User: The target is a DUF317 domain-containing protein, possibly just one domain of it: MSWASWTTSGVFAGTGGVRTEEAGILSGDLTVHTTWSDGQASVAVQYSGSSDWFTLAGSPVPCPSEEESRAFHQSVVEAVRAGAGATVPPDGTAPAAPPTPAS
The starting binder is a nanobody: DVQLVESGGGVVQPGGSLRLSCVASGYAFSSLQFGWYRQAPGKEREKVAHILLSGRTIYADSAKGRFTISRDESKNTVYLQMNSLRPEDTAAYYCRAYLPEEGKYYWGQGTLVTVSS

The two are predicted to dock like this:
């Protein structure tokens, strides 16, 4: 029950695009979707007119509150607009290894 | 919550084949986007294949031409067909599901694949 989501459409990725887990670099007209739950925010992107989602590299990140997740979402939108192989903003040192499967 | 159970791992000779299965439950299967990852001892976990909501598939270079990801909605199951197996394919293989509605990722427990003569 305690979760929120933020969506911004029409976000045109800047030169160099954004880095995704599933497909590498994406560019073009993207929809950015941020979901906050359990102290974490995760970010995925989607092309306009597409149903497919791509995980923005470096996601998820710690995010203590819903209000902070709204601000975080805006910073992600700005990063996508900047391009240059963008990943989720700060603490930009995304781990190379996926997390151990949870139970 | 989404639950994922992998099966189909085992020991096989080089050049052999295996089919891995990942049975998903706890959410509508059609709402989930799936992928297979693997992790060999001492190495980082790596992408193997994804099947997206549209049905589009994406493969790591190491898997192209040998592995096929697919899904069967009637069985709530995602498959990884692995052909022409090589010793370097030896790893634990993990199913991952992404649930866009909640922005959450779910992982299975893994199934072990060993390719050796």
């Amino acid at each position: 029950m305690s979760w929120a989501s933020w969506t911004t459409s029409g976000v045109f990725a800047g030169t160099g695009g954004v880095r995704t887990e599933e497909a590498g670099i994406l560019s073009g007209d993207l929809t950015v979707h941020t979901t906050w739950s359990d102290g974490q925010a995760s970010v995925a992107v989607q092309y306009s007119g597409s149903s497919d989602w791509f995980t923005l590299a470096g996601s998820p990140v710690p995010c203590p509150s819903e209000e902070e997740s709204r601000a975080f979402h805006q910073s992600v939108v700005e990063a996508v607009r900047a391009g240059a192989g963008a990943t989720v903003p700060p603490d930009g040192t995304a781990p190379a290894a996926p997390p151990t499967p949870a139970s | 919550d989404v639950q994922l159970v992998e099966s189909g791992g085992g020991v096989v000779q080089p050049g052999g084949s295996l089919r891995l299965s990942c049975v998903a439950s706890g959410y509508a299967f059609s709402s989930l986007q799936f992928g297979w990852y693997r992790q060999a001892p001492g190495k980082e976990r790596e992408k193997v294949a994804h099947i997206l909501l549209s049905g589009r598939t994406i493969y790591a270079d190491s898997a192209k031409g040998r592995f096929t990801i697919s899904r069967d909605e009637s069985k709530n199951t995602v498959y990884l067909q692995m052909n022409s197996l090589r010793p370097e394919d030896t790893a634990a293989y993990y199913c991952r599901a992404y649930l866009p509605e909640e922005g959450k990722y779910y992982w299975g427990q893994g199934t072990l694949v060993t390719v050796s003569s």
Where do they meet?

Model: The site combines the target's strand residues His33, Thr35, Ser42 and Ala44 with its loop residues Trp3, Glu21 to Ala23 and Ser51 to Thr55. The binder's CDR2 lies against target Asp52 and Phe54, while CDR1 and CDR3 meet target Trp53. Numbering runs sequentially along each chain, with no antibody scheme. All structures and binding outcomes here come from prediction, not measurement.

User: Substitutions are in the binder, and each mutant is compared with the reference, the best design so far. Rate S54G/P100A: helps, hurts or neutral?

Model: It hurts predicted binding badly. In CDR2, Ser54 hydrogen-bonds to target Asp52 through both side chain and backbone; glycine keeps only the backbone bond. In CDR3, Ala100 still touches target Trp53, but lacks proline's rigidity. Either change could be responsible.

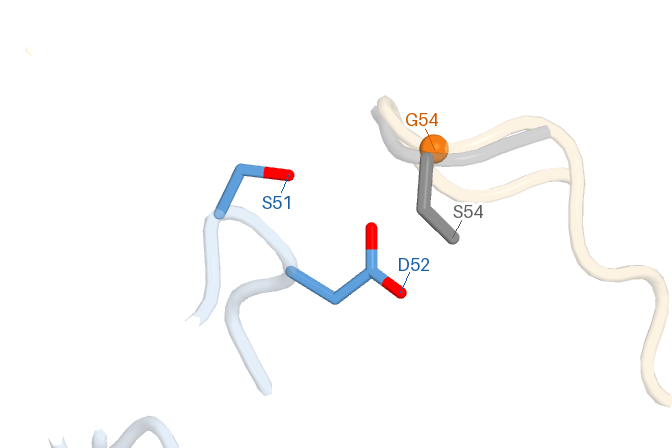
S54G near target Ser51 and Asp52, with the old side chain gray, the new one orange and target residues blue. The close-ups each come from a single predicted structure, whose polar contacts are dashed; the description keeps to bonds found in a majority of the models.

User: Should Y98W/E101L be considered a downgrade?

Model: No, a predicted upgrade, and it becomes the reference. In CDR3, Trp98 keeps tyrosine's contacts with target Ala44 and Trp53 and adds Phe54 and Thr55. Glu101 only grazed target Trp3, whereas Leu101 rests against target His33 and Trp53, its backbone bonding to His33 and Thr35. Both plausibly bury more nonpolar surface.

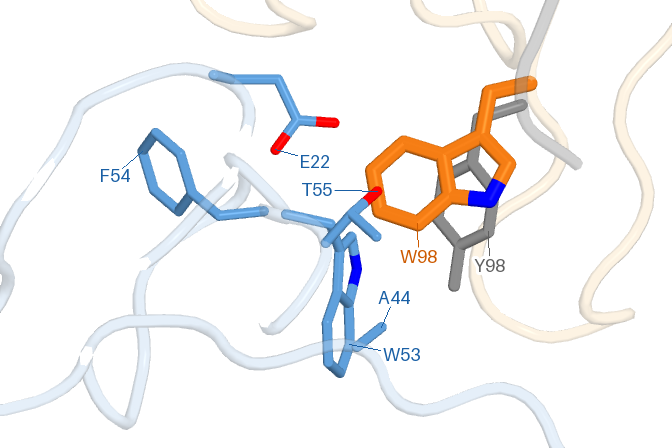
Y98W with target Glu22, Ala44, Trp53, Phe54 and Thr55.

User: Gain, loss or no change from L101R/Y105S?

Model: A predicted loss. Arg101 still lies against target His33 and Trp53, but drops the backbone bond to His33. In CDR3, Ser105 loses tyrosine's hydrogen bond to target Thr55. The binder also shifts, moving Trp98 from target Ala44 toward Glu22, so the cause is hard to localize.

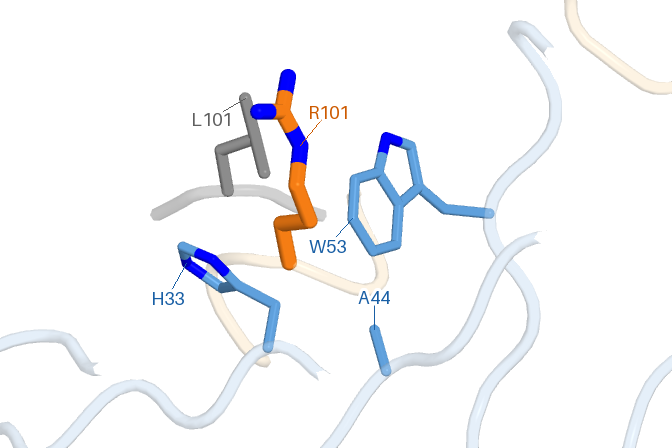
L101R with target His33, Ala44 and Trp53.

User: Would H50S/G103H bind less well than the reference?

Model: Yes, far less well, according to the prediction. His50 in CDR2 leans on target Glu22, and Gly103 in CDR3 skims target Thr35 and Ser42. The mutant cannot be placed reliably, so its contacts offer no explanation.

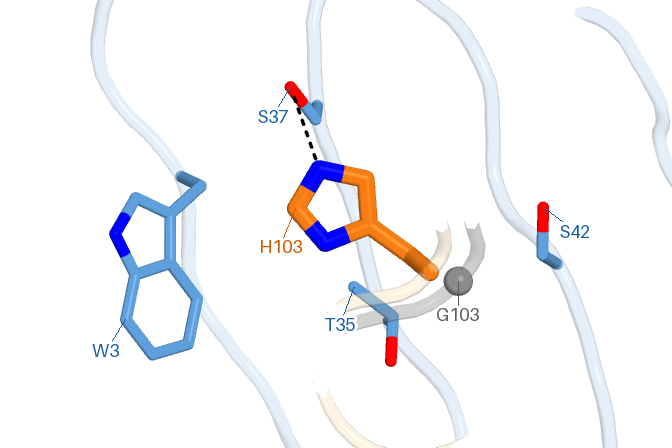
G103H with target Trp3, Thr35, Ser37 and Ser42.

User: If the reference acquires L52Y/L53Y, which way would binding move?

Model: Sharply downward, the prediction says. In CDR2, Tyr52 retains leucine's contacts with target Asp52 and Phe54. Tyr53 keeps the backbone bond to target Asp52 and adds contact with Ser51 and Trp53. The contacts don't explain the drop, though two bulky rings may fit poorly.

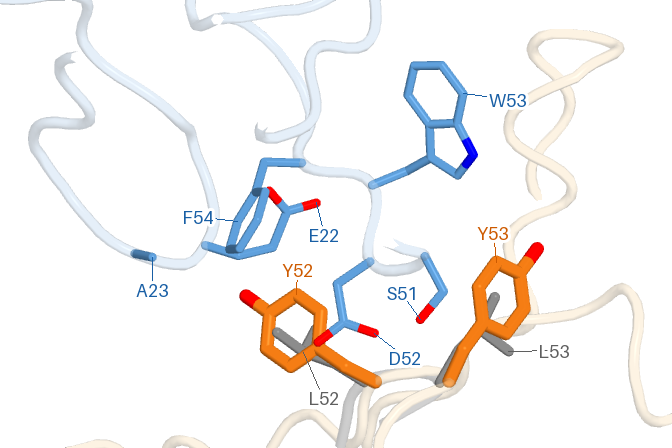
L52Y/L53Y with target Glu22, Ala23 and Ser51 to Phe54.

User: Does R96H/P100S help, hurt or do neither?

Model: It is predicted to hurt greatly. Arg96 in CDR3 forms a salt bridge with target Glu22, while His96 finds no lasting partner. Ser100 still touches target Trp53, but Tyr105 loses its bond to target Thr55. Without proline, the loop may be less well organized.

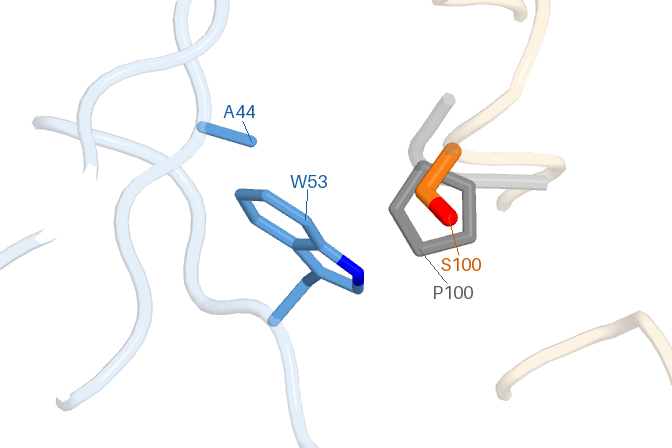
P100S with target Ala44 and Trp53.

User: Is S54A/E102M a downgrade?

Model: Yes, a predicted downgrade. Ala54 keeps the backbone bond to target Asp52 but has no hydroxyl for the second bond. In CDR3, Met102 reaches target Trp3, where glutamate merely brushed Thr35. The lost hydrogen bond may outweigh that new contact.

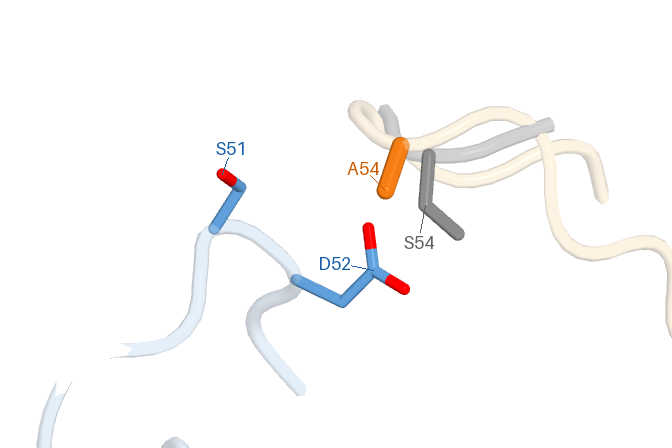
S54A with target Ser51 and Asp52.

User: Gain or loss from L52K/R96D?

Model: A large predicted loss. Lys52 keeps leucine's contacts and adds a salt bridge to target Glu22 and a bond to target Trp53's backbone. Asp96 gives up arginine's bridge to that glutamate, and Ile58 in CDR2 leaves target Ala23. Placing an acid near an acidic loop may be costly, as may partly burying lysine.

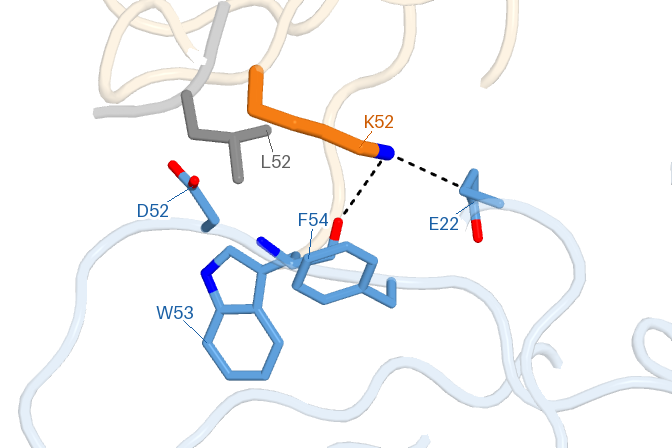
L52K with target Glu22, Asp52, Trp53 and Phe54.

User: Would Q33H/L101Q bind less well?

Model: Yes, it is expected to. In CDR1, the binder's new His33 reproduces glutamine's packing on target Trp53 and its bond to that residue's backbone. Gln101 keeps its backbone bonds but stops packing against target His33 and Trp53, suggesting that those rings prefer a nonpolar neighbor.

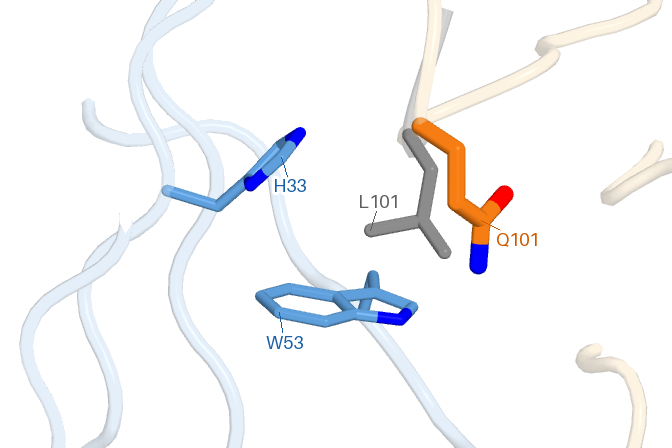
L101Q with target His33 and Trp53.

User: Suppose the reference acquires S54L/G103S. Which way does binding go?

Model: Steeply downward in the prediction, with no trustworthy binding arrangement. Leucine cannot supply Ser54's side-chain bond to target Asp52, and Ser103 adds a side chain where glycine passes close to target Thr35 and Ser42. Either might disturb the fit.

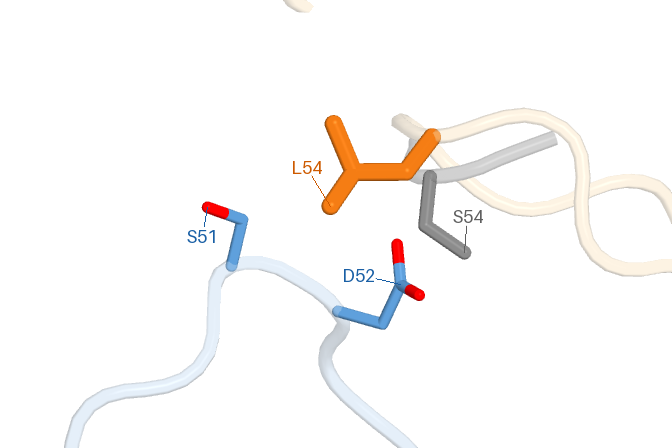
S54L with target Ser51 and Asp52.

User: How would you rate R96H/P100I?

Model: It hurts predicted binding severely. His96 again loses the bridge to target Glu22. Ile100 still meets target Trp53, but neighboring Leu101 loses its hold on target His33 and Thr35. That fits the idea that proline positions the loop, although it is not changed alone.

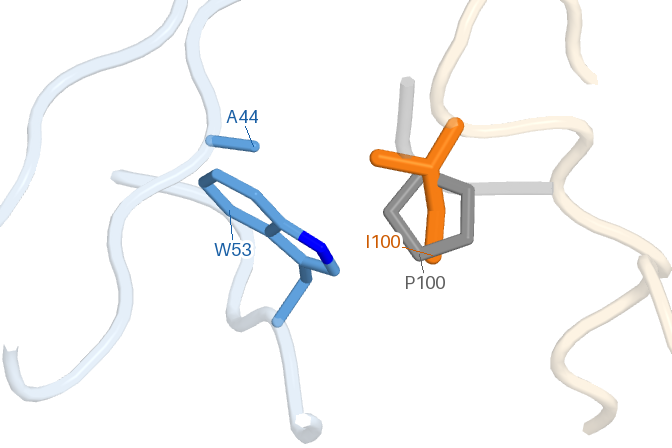
P100I with target Ala44 and Trp53.

User: Should L52A/L101R count as a downgrade?

Model: Yes, as modelled. Ala52 still touches target Asp52 but no longer reaches Phe54. Arg101 keeps the backbone bonds while losing leucine's packing against target His33 and Trp53. Both substitutions give up contact with aromatic rings, a plausible cause.

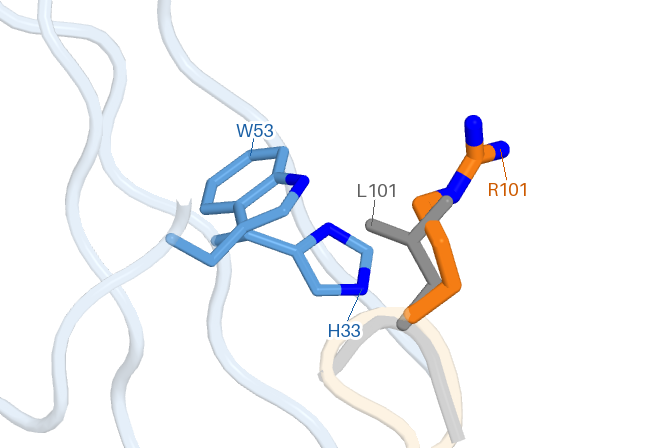
L101R with target His33 and Trp53.

User: Gain, loss or no change from L99N/E102L?

Model: A predicted gain, making this the reference. Position 99 in CDR3 has no persistent target contact with either residue. Leu102 trades glutamate's glancing touch on target Thr35 for packing against Trp3, and framework Lys47 gains contact with target Glu21. Leucine on a tryptophan ring is the likelier contributor, but Asn99 could act indirectly.

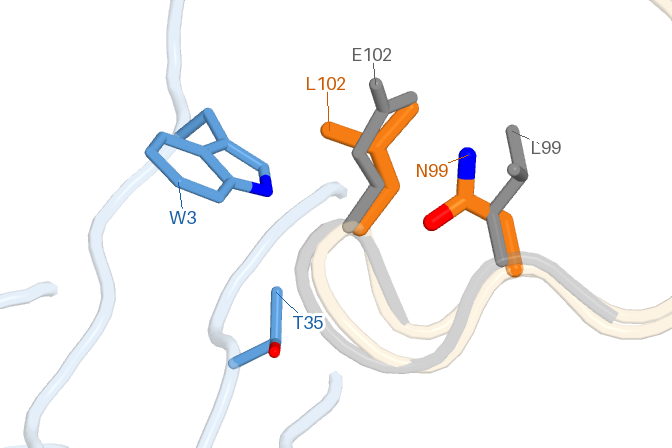
E102L/L99N with target Trp3 and Thr35.

User: Would P100L/G103I bind less well?

Model: Yes, far less well by prediction. Leu100 adds contacts with target His33 and Thr35, and Ile103 spreads across target Thr35, Trp36, Ser37 and Gln40. However, Gln33 stops packing on target Trp53, Trp98 leaves target Phe54, and Leu101 loses its bond to target His33. The new contacts seem to displace more useful ones.

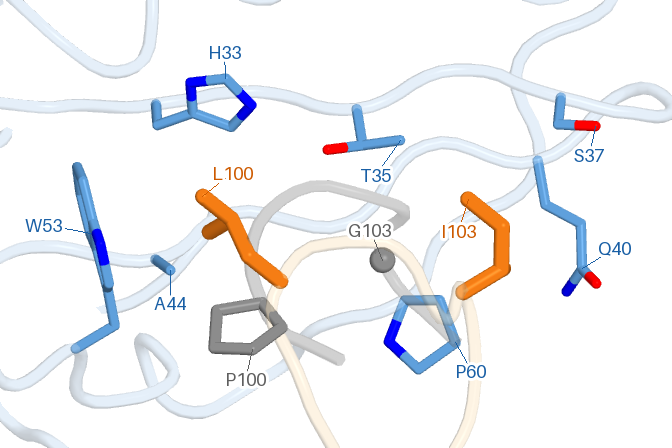
G103I/P100L with target His33, Thr35, Ser37, Gln40, Ala44, Trp53 and Pro60.

User: If the reference takes on P100L/L101R, where does binding move?

Model: Far downward, the prediction indicates. Leu100 stays on target Trp53, but Arg101 abandons target His33 and Trp53 and only grazes Trp3 and Thr35. Gln33 also stops packing on target Trp53, and Lys47 releases target Glu21. Tyr105's new contact with target Pro60 evidently does not compensate.

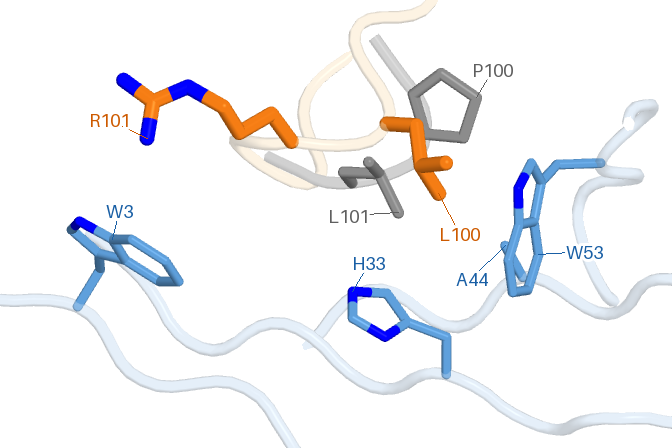
P100L/L101R with target Trp3, His33, Ala44 and Trp53.

User: Rate R96Y/Y105V: helps, hurts or neutral?

Model: It helps predicted binding and becomes the reference. Tyr96 gives up arginine's salt bridges to target Glu21 and Glu22, only brushing Glu22 and Thr55. Val105 loses the bond to target Thr55, and Lys47 switches its hydrogen bond from target Glu21's backbone to Glu22's. The contacts don't explain the gain, but the lost interactions are apparently dispensable in this combination.

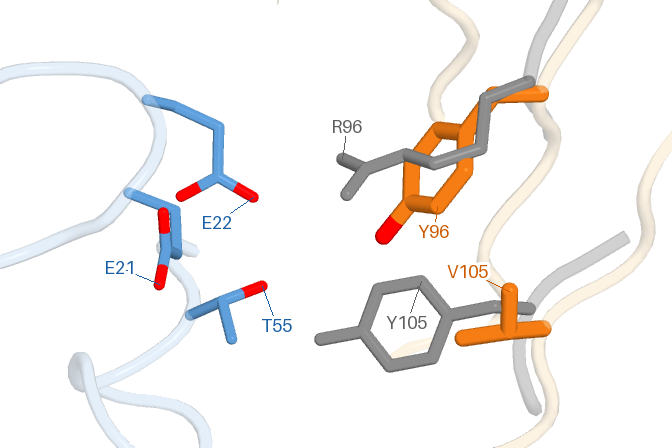
R96Y/Y105V with target Glu21, Glu22 and Thr55.

User: Which design is best overall?

Model: The one carrying R96Y/Y98W/L99N/E101L/E102L/Y105V, all in CDR3. It has a confidently modelled interface and is predicted to bind far better than the starting nanobody: DVQLVESGGGVVQPGGSLRLSCVASGYAFSSLQFGWYRQAPGKEREKVAHILLSGRTIYADSAKGRFTISRDESKNTVYLQMNSLRPEDTAAYYCYAWNPLLGKVYWGQGTLVTVSS

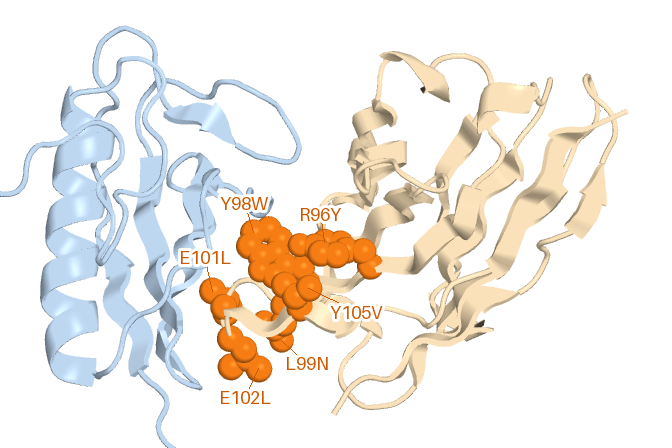
The final complex, with the target pale blue, the binder pale orange and side chains that differ from the start as orange spheres.

User: What does this target want from a binder?

Model: The predictions favor nonpolar cover for its aromatic residues: a large ring at binder position 98 against target Ala44 and Trp53 to Thr55, leucine at 101 against target His33 and Trp53, and leucine at 102 against target Trp3.

They also favor keeping Leu52 on target Phe54, Ser54's hydroxyl on target Asp52, Pro100 on target Trp53, and a glycine at 103. Gln33's bond to target Trp53's backbone persists, as do the contacts of Lys47, His50 and Ile58 with target Glu22. A salt bridge from position 96 appears optional: tyrosine works alongside Val105, whereas histidine and aspartate appear only in much poorer mutants.

The predictions disfavor arginine or glutamine at 101, paired tyrosines at 52 and 53, and replacing Ser54, Pro100 or Gly103. Since every mutant changes two residues, each single-position preference remains an inference.